The target was an unannotated protein, or possibly one domain of it, from an unclassified Lentimonas.

Target sequence: MILEPGETIFVASRRNFESDQRRHFVGTVERCTETTVRAIGYVFMMNLNKRFEKKPEKRTQIFSLIDSRIIINVLPSGASLDHIEYISQANRLYLCDGQDFIYDINEFRTG

Starting antibody Fv, with each chain numbered sequentially: VH: QVQLVQSGAEVKKPGSSVKVSCKASGGSSSYVLASWVRQAPGQGLEWMGGIMLRSGGTNYAQKFQGRVTITADESTSTAYMELSSLRSEDTAVYYCARVDLEDTPFDFWGQGTLVTVSS VL: DIVMTQSPDSLAVSLGERATINCKSSQSLDSNLPLFSGPAWYQQKPGQPPKLLIYWTSNRASGVPDRFSGSGSGTDFTLTISSLQAEDVAVYYCQQGRMFRFTFGQGTKVEIK

The two are predicted to dock like this:
Amino acid sequence: MILEPGETIFVASRRNFESDQRRHFVGTVERCTETTVRAIGYVFMMNLNKRFEKKPEKRTQIFSLIDSRIIINVLPSGASLDHIEYISQANRLYLCDGQDFIYDINEFRTG
Amino acid sequence: QVQLVQSGAEVKKPGSSVKVSCKASGGSSSYVLASWVRQAPGQGLEWMGGIMLRSGGTNYAQKFQGRVTITADESTSTAYMELSSLRSEDTAVYYCARVDLEDTPFDFWGQGTLVTVSS
Amino acid sequence: DIVMTQSPDSLAVSLGERATINCKSSQSLDSNLPLFSGPAWYQQKPGQPPKLLIYWTSNRASGVPDRFSGSGSGTDFTLTISSLQAEDVAVYYCQQGRMFRFTFGQGTKVEIK
């Protein structure tokens, strides 16, 4: 298995059209198959000020592992998922939990 | 533009708890950490802990772990710090401070709340 | 937690002379995570909350006079007051905030000689 239950993932999607919604998902793997992953976490969507906003609802999402538009990054363990936020400092985007988890996601700041 | 207004001074007996409030006005950033710093008479500054106002994520100084609880109400822009099992050495001025995670750390401070613990 | 150690504990300086305060951290404050790129410095006068002077090692906060400057890297940092004025009599603190865990130095009292 490429992904294991309990792993924290960051998911970005390539846009097909300029008008497509820019979104990310940060969550924990619940189950996976050879071609799919089921994860529980939070969606972040870009607002009119070109900043990602966390949607408040915890969501279960299923991603195809064979979808070439999906970029799945396995993050270091230890993040407090319920406190995940995005922060920007020195013109770089970071994912943090307000405790001791910080991860640079700046390459995805535009989608 | 940001103003932090704290609740008034308190006199407490050993063994009791105190809860201090800190209300912010004039803020515009959504990435704010509300933090608590105390200063005993004639002593230096001592960070106690903080809370991310939006998410509720907390971090506490090791010295205060287990005795301090920091909470927040984002809708009223108010943070709270409760310190339990008070002792005479907890007599101090308790400051709230704002950390703008995208700008300047501890740029705005409350006026301070004197807590006196006496038997 | 990272310990911040200031020296000296107190300093007496003649008006118009240079005051230098050192701060040493127990771990390097050099960081690939810009949220933690060096210490801040605060001025505190009696009966007042601390006032931010310098952040991220060397950036002067808004409204702070040019005579205040910060420098350093690694574990060694310095606050310099190039020409001490009467209103600069205060206690000065360095502070780090790595991983959202903040610690302050013990403070340095600056007085007029």
């Amino acid at each position: 298995m490429i992904l294991e239950p309990g792993e924290t993932i960051f998911v970005a999607s390539r846009r097909n059209f300029e008008s497509d919604q820019r979104r990310h998902f940060v969550g924990t793997v619940e189950r996976c198959t050879e071609t799919t992953v089921r994860a529980i976490g939070y969606v972040f969507m870009m607002n009119l000020n070109k900043r990602f906003e966390k949607k408040p609802e915890k969501r279960t999402q299923i991603f195809s592992l064979i979808d070439s538009r999906i970029i799945i990054n396995v993050l270091p363990s230890g993040a407090s998922l319920d406190h995940i936020e995005y922060i920007s400092q020195a013109n770089r985007l970071y994912l943090c939990d307000g405790q001791d988890f910080i991860y640079d996601i700046n390459e995805f700041r535009t989608g | 533009q940001v103003q932090l207004v704290q609740s008034g001074a308190e006199v407490k007996k050993p063994g009791s708890s105190v809860k201090v409030s800190c209300k912010a006005s004039g803020g515009s950033s959504s990435y704010v950490l509300a933090s608590w710093v105390r200063q005993a008479p004639g002593q230096g500054l001592e960070w106690m802990g903080g809370i991310m106002l939006r998410s509720g994520g907390t971090n506490y100084a090791q010295k205060f772990q287990g005795r301090v609880t920091i909470t927040a109400d984002e809708s009223t822009s108010t943070a709270y710090m409760e310190l339990s099992s008070l002792r005479s050495e907890d007599t101090a001025v308790y400051y709230c401070a704002r950390v703008d995670l995208e700008d300047t750390p501890f740029d705005f401070w409350g006026q301070g709340t004197l807590v006196t613990v006496s038997s | 937690d990272i310990v911040m150690t200031q020296s000296p504990d107190s300093l007496a300086v003649s008006l118009g002379e240079r005051a230098t305060i050192n701060c040493k951290s127990s771990q390097s404050l050099d960081s690939n995570l810009p949220l933690f790129s060096g210490p801040a410095w605060y001025q505190q006068k009696p009966g007042q909350p601390p006032k931010l002077l310098i952040y991220w090692t060397s950036n002067r906060a808004s409204g702070v006079p040019d005579r205040f400057s910060g420098s350093g890297s690694g574990t060694d940092f310095t606050l310099t007051i190039s020409s001490l004025q009467a209103e600069d009599v205060a206690v000065y603190y360095c502070q780090q905030g790595r991983m959202f865990r903040f610690t302050f130095g013990q403070g340095t009292k600056v007085e007029i000689k």

All structures and changes in binding described here were predicted, and none was measured.

Heavy-chain Y31N+D103Q with light-chain M99N was computed against the starting design, and the outcome was strongly positive for binding. In CDR-H1, Tyr31 had rested against the target's Ile87, whereas Asn31 found no lasting partner. Position 103 of CDR-H3 made no consistent contact as either Asp or Gln. In CDR-L3, Asn99 lay against the target's Asp100 as methionine had, but offered a polar amide to this acidic residue. Elsewhere, heavy-chain Arg54 came to touch the target's Glu85, and heavy-chain Glu102 gained a hydrogen bond to the backbone of its Ser88. No single mutation could be credited, and all three were carried forward as the parent sequence.

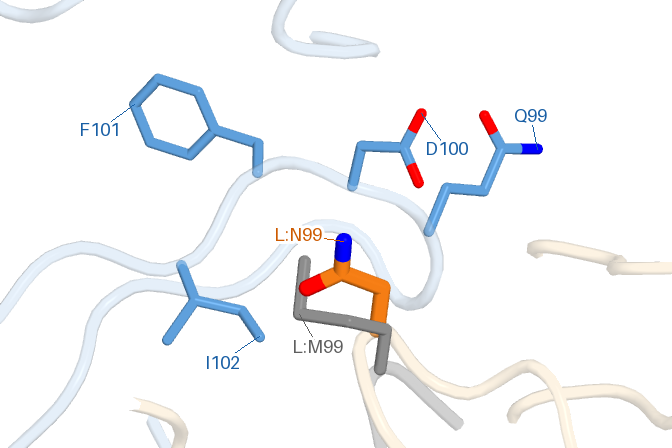
Light-chain M99N beside target residues Gln99, Asp100, Phe101 and Ile102, with the old side chain in gray, the new one in orange and the target in blue. Only one of the repeated predictions is pictured each time, with dashes for its possible hydrogen bonds; the text goes by what most predictions agree on, which may be fewer bonds.

Light-chain F100Y had as its predicted consequence a large loss in complex formation. Phe100, in CDR-L3, had lain across the target's Cys96, Gly98, Gln99 and Ile102. Tyrosine kept the contacts with the loop residues Gly98 and Gln99 but lost those with Cys96 and Ile102. The added hydroxyl probably could not be accommodated against these two nonpolar strand residues, and phenylalanine was retained.

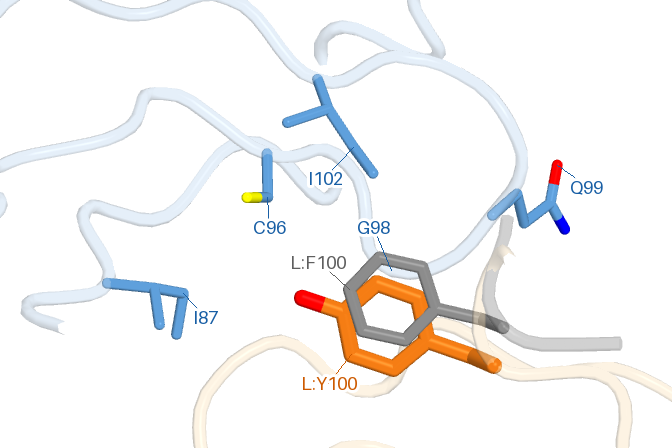
Light-chain F100Y with target residues Ile87, Cys96, Gly98, Gln99 and Ile102.

Were light-chain F100Q adopted, the prediction ran, the target would be held much more weakly. The mutant could not be placed reliably on the target, so the contacts of the glutamine were unknown. Taken with the tyrosine result, this suggested that the surface around the target's Cys96 and Ile102 preferred a wholly nonpolar ring to a side chain with a polar tip.

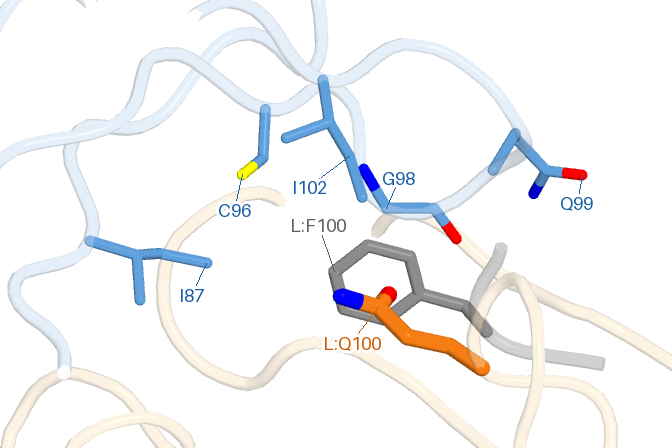
Light-chain F100Q with target residues Ile87, Cys96, Gly98, Gln99 and Ile102.

With heavy-chain S55L, the modelled binder held the target less firmly. Ser55, in CDR-H2, had touched the target's His83 and Glu85 and donated hydrogen bonds to Glu85 from both its backbone and its side chain. Leucine merely leaned on Glu85. Its neighbours also suffered, as heavy-chain Met52 left the target's Gly98 and Arg54 left Glu85. A small hydrogen-bond donor appeared to suit the carboxylate better than a branched hydrocarbon did, and serine stayed.

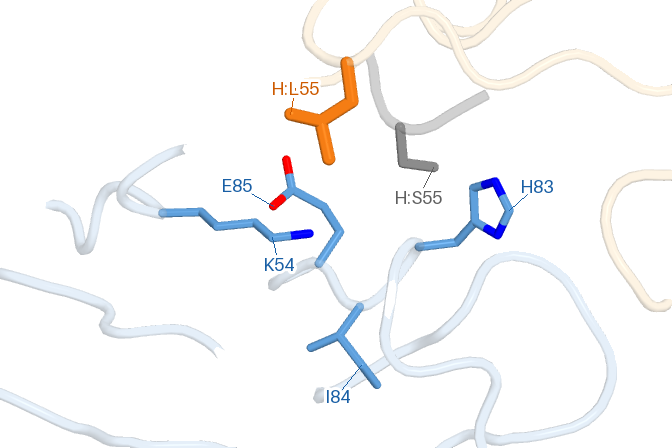
Heavy-chain S55L with target residues Lys54, His83, Ile84 and Glu85.

The next change was heavy-chain L101I with light-chain L33H+F100Y, and its computed effect was a much looser hold on the target. In the parent sequence, Leu101 of CDR-H3 covered the target's Ile87 and hydrogen-bonded through its backbone to Gln89, while Leu33 of CDR-L1 met the target's Gln89, Tyr94 and Ile102. The mutant yielded no trustworthy binding geometry to compare with these contacts. Since F100Y had been very damaging alone, it may have sufficed to cause the loss, and the other two mutations could not be judged separately.

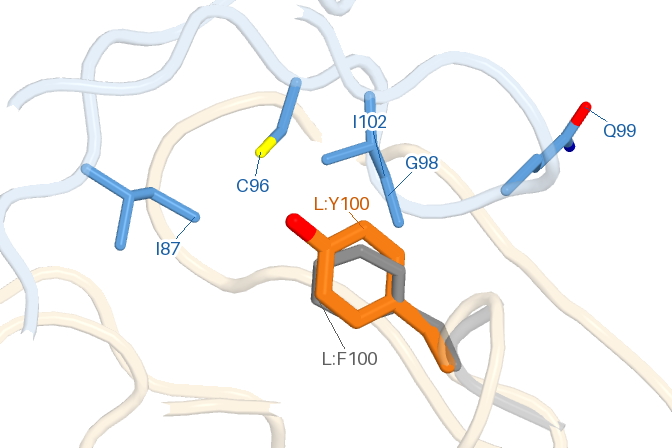
Light-chain F100Y, with the mutant superimposed on the parent's pose, near target residues Ile87, Cys96, Gly98, Gln99 and Ile102.

Adding light-chain R101G was expected to make binding weaker. Arg101, in CDR-L3, had only grazed the target's Asp100, and glycine made no persistent contact. So marginal a contact did not fully explain the result. The positive charge may have attracted the aspartate at a distance, or glycine may have made the loop too flexible. The parent sequence kept its arginine.

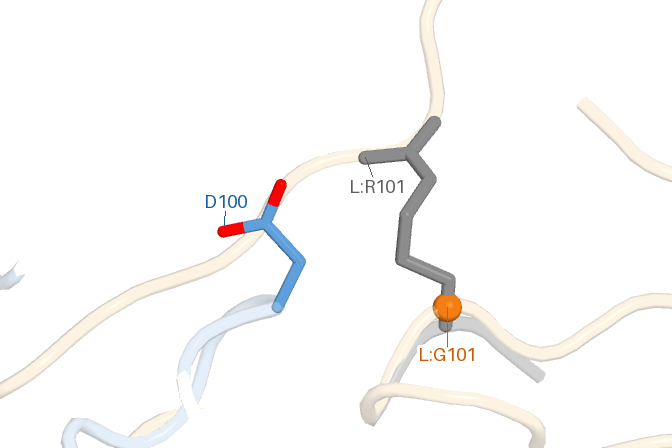
Light-chain R101G and the target's Asp100.

Heavy-chain S55D with light-chain L33D+N99D, computed against the parent sequence, came out strongly negative for binding. The arrangement of this complex was too uncertain for new contacts to be read, but the old ones suggested a reason. Ser55 had bonded to the target's Glu85 and Asn99 had adjoined its Asp100, so two of the new carboxylates would have faced like charges. The third replaced a leucine lying against the target's Tyr94 and Ile102, where burying a charge would be costly. The share of each mutation was unresolved, and none was kept.

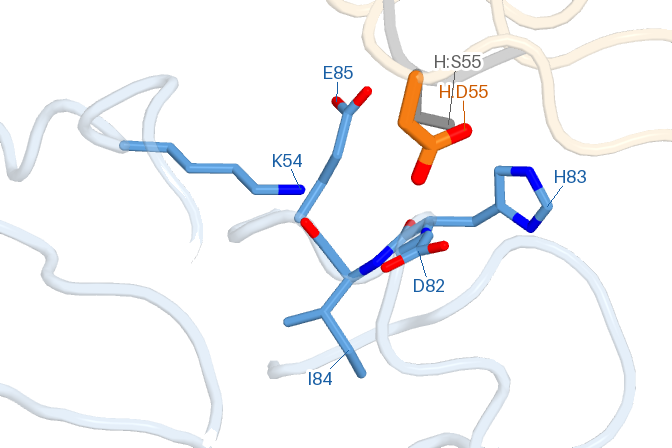
Heavy-chain S55D, with the mutant superimposed on the parent's pose, near target residues Lys54, Asp82, His83, Ile84 and Glu85.

For heavy-chain L101M, the predicted consequence for complex formation was no appreciable difference. Methionine covered the target's Ile87 as leucine had, and the backbone hydrogen bond to its Gln89 survived, although heavy-chain Met52 lost touch with the target's Gly98. The position seemed to accept either of these similarly sized hydrophobic side chains. Leucine remained in the parent sequence.

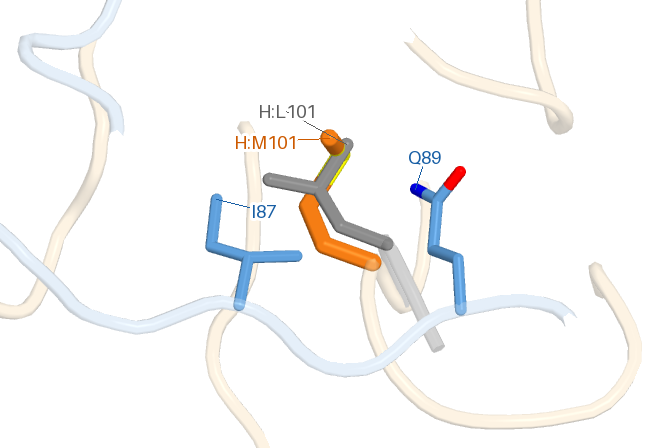
Heavy-chain L101M with target residues Ile87 and Gln89.

Were heavy-chain G57A adopted, the target would be held much more tightly, according to the prediction. Gly57, in CDR-H2, had scarcely reached the target's His83. Alanine settled against both His83 and Gly98, while heavy-chain Met52 gave up its own contact with Gly98. The methyl group probably filled a small gap between the two target residues, and it may also have steadied the loop. This mutant became the parent sequence.

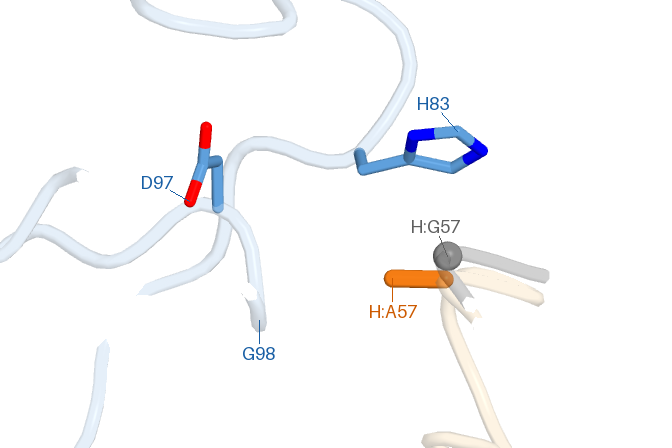
Heavy-chain G57A with target residues His83, Asp97 and Gly98.

With light-chain R101Y, the binder was computed to hold the target far less firmly. In the updated parent sequence, Arg101 formed a salt bridge with the target's Asp100, whereas tyrosine made no stable contact. The binder also shifted on the target: heavy-chain Ala57 lost its contact with Gly98, and light-chain Leu33 and Pro34 lost theirs with Cys96 and Tyr94, respectively. Both glycine and tyrosine had now fared worse than arginine, which pointed to the positive charge as the useful feature, and arginine was again retained.

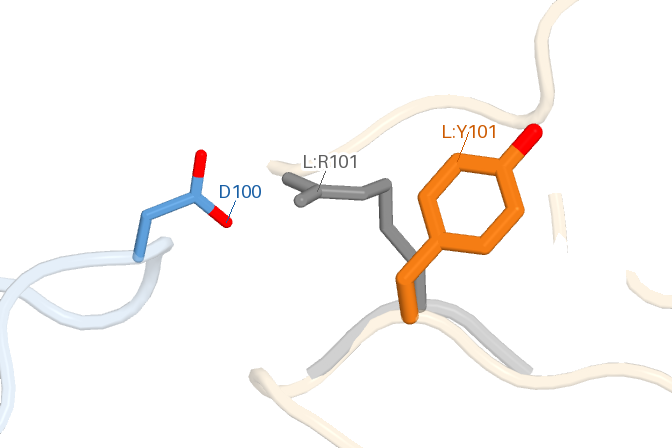
Light-chain R101Y and the target's Asp100.

The change was then light-chain N99F, and its predicted effect on the binder's hold was to loosen it. Asn99 now both touched the target's Asp100 and hydrogen-bonded to it. Phenylalanine stayed against Asp100 and reached the target's Ile102 as well, but it could not supply the hydrogen bond, and light-chain Leu33 slipped off the target's Cys96. The extra nonpolar contact apparently did not repay these losses, so asparagine was kept.

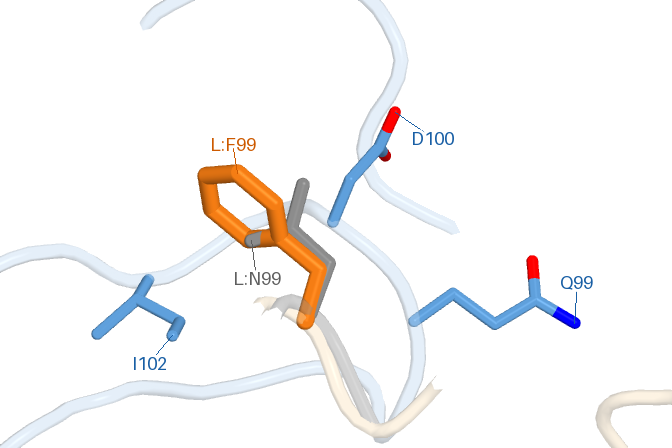
Light-chain N99F with target residues Gln99, Asp100 and Ile102.

Adding heavy-chain A57V together with light-chain N32F+L33V was expected to make binding much weaker. Val57 kept alanine's contacts and added the target's Gln99. In CDR-L1, Asn32 had lain against the target's Ile102 and hydrogen-bonded to its backbone, but Phe32 only brushed Tyr94. The shorter Val33 still met the target's Tyr94 and Ile102 but no longer reached Cys96.

The interface also rearranged. Heavy-chain Leu101 traded its hydrogen bond to the target's Gln89 for one between its backbone and that of Ser88, heavy-chain Glu102 lost its bond to Ser88, and heavy-chain Ser55 left the target's His83. New contacts from heavy-chain Met52 and light-chain Phe36 evidently did not compensate. The loss could not be assigned to any one mutation, and the parent sequence stood.

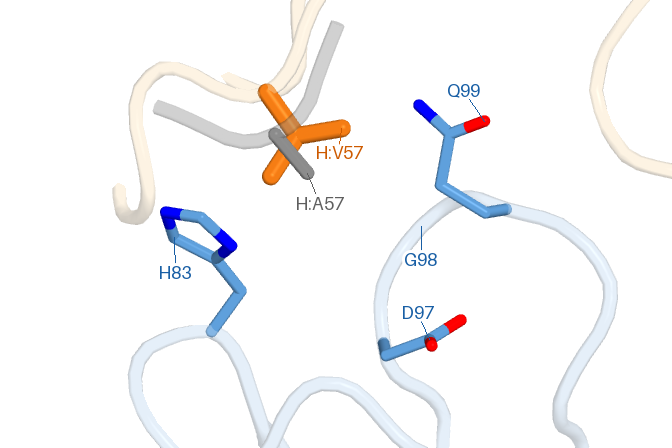
Heavy-chain A57V with target residues His83, Asp97, Gly98 and Gln99.

Light-chain N32L, computed against the parent sequence, was essentially flat for binding. Leucine remained against the target's Ile102, and although asparagine's hydrogen bond to that residue was gone, the backbone of Leu32 bonded to the target's Tyr94. Heavy-chain Asn31 also gained a hydrogen bond to the backbone of the target's Tyr86, and light-chain Leu33 touched its Gln89. The gains and the loss appeared to balance, and the mutation was not carried forward.

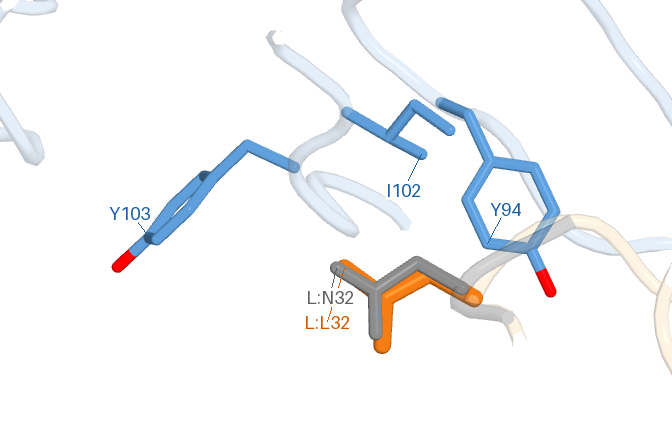
Light-chain N32L with target residues Tyr94, Ile102 and Tyr103.

Light-chain L33N+P34M+F100A had a large loss as its predicted consequence for complex formation. Leu33 had spanned the target's Tyr94, Cys96 and Ile102, but Asn33 hardly reached Ile102. Pro34 had fitted against the target's Gln89, Ala90 and Tyr94, while Met34 found no regular partner. Ala100 retained only a faint contact with the target's Gly98. Hydrogen bonds from light-chain Leu35 to the target's Gln89 and from light-chain Asn99 to its Asp100 also disappeared. A new salt bridge between heavy-chain Arg54 and the target's Glu85, and a contact between light-chain Trp56 and its Gln89, seemingly could not offset the removal of so much nonpolar packing. The three mutations were rejected as a group.

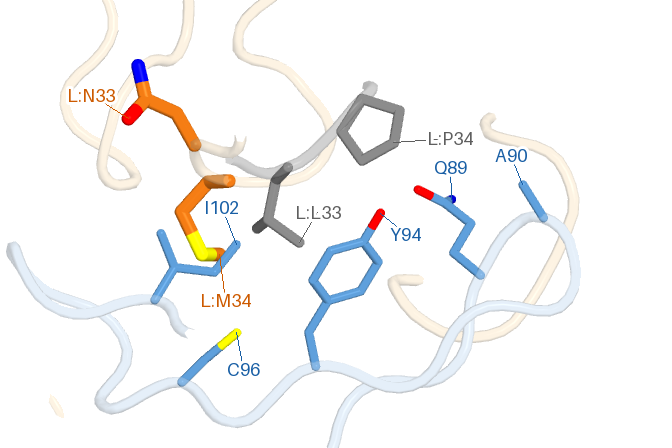
Light-chain L33N+P34M with target residues Gln89, Ala90, Tyr94, Cys96 and Ile102.

The best design therefore carried heavy-chain Y31N+G57A+D103Q and light-chain M99N. It was predicted to bind far better than the starting design, with a confidently modelled interface.

Final sequence: VH: QVQLVQSGAEVKKPGSSVKVSCKASGGSSSNVLASWVRQAPGQGLEWMGGIMLRSGATNYAQKFQGRVTITADESTSTAYMELSSLRSEDTAVYYCARVDLEQTPFDFWGQGTLVTVSS VL: DIVMTQSPDSLAVSLGERATINCKSSQSLDSNLPLFSGPAWYQQKPGQPPKLLIYWTSNRASGVPDRFSGSGSGTDFTLTISSLQAEDVAVYYCQQGRNFRFTFGQGTKVEIK

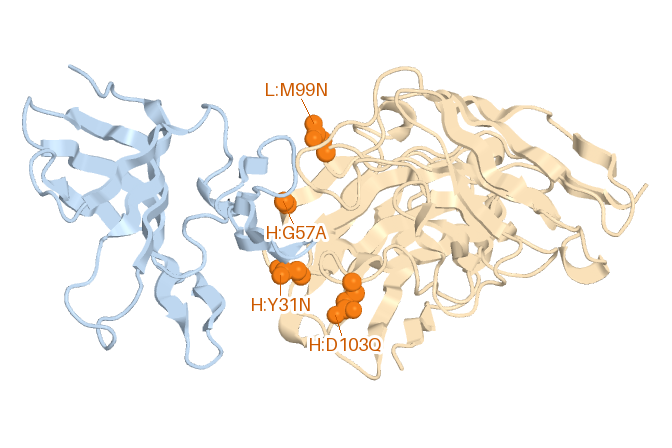
The whole final complex, with the target in pale blue, the binder in pale orange and the side chains that differ from the start as orange spheres.

The predictions favored a binder that covered the target's Tyr94, Cys96, Gly98 and Ile102 with nonpolar side chains. Light-chain Phe100 was the clearest requirement, supported by Leu33 and Pro34, although those two were changed only in combinations. Beside the target's acidic residues, the models preferred hydrogen-bond donors and positive charge: heavy-chain Ser55 at Glu85, and light-chain Asn99 and Arg101 at Asp100. Alanine did much better than glycine at heavy-chain 57, between the target's His83 and Gly98. Heavy-chain 101 accepted leucine or methionine over the target's Ile87, and light-chain 32 accepted asparagine or leucine. Hydrogen bonds involving backbone atoms tied the binder to the target's Ser88, Gln89, Gly98, Gln99 and Ile102. The predictions argued against a polar tip at light-chain 100, bulky hydrophobic replacements for the partners of Glu85 and Asp100, removal of the arginine and, less certainly, new negative charge facing these acidic and nonpolar surfaces.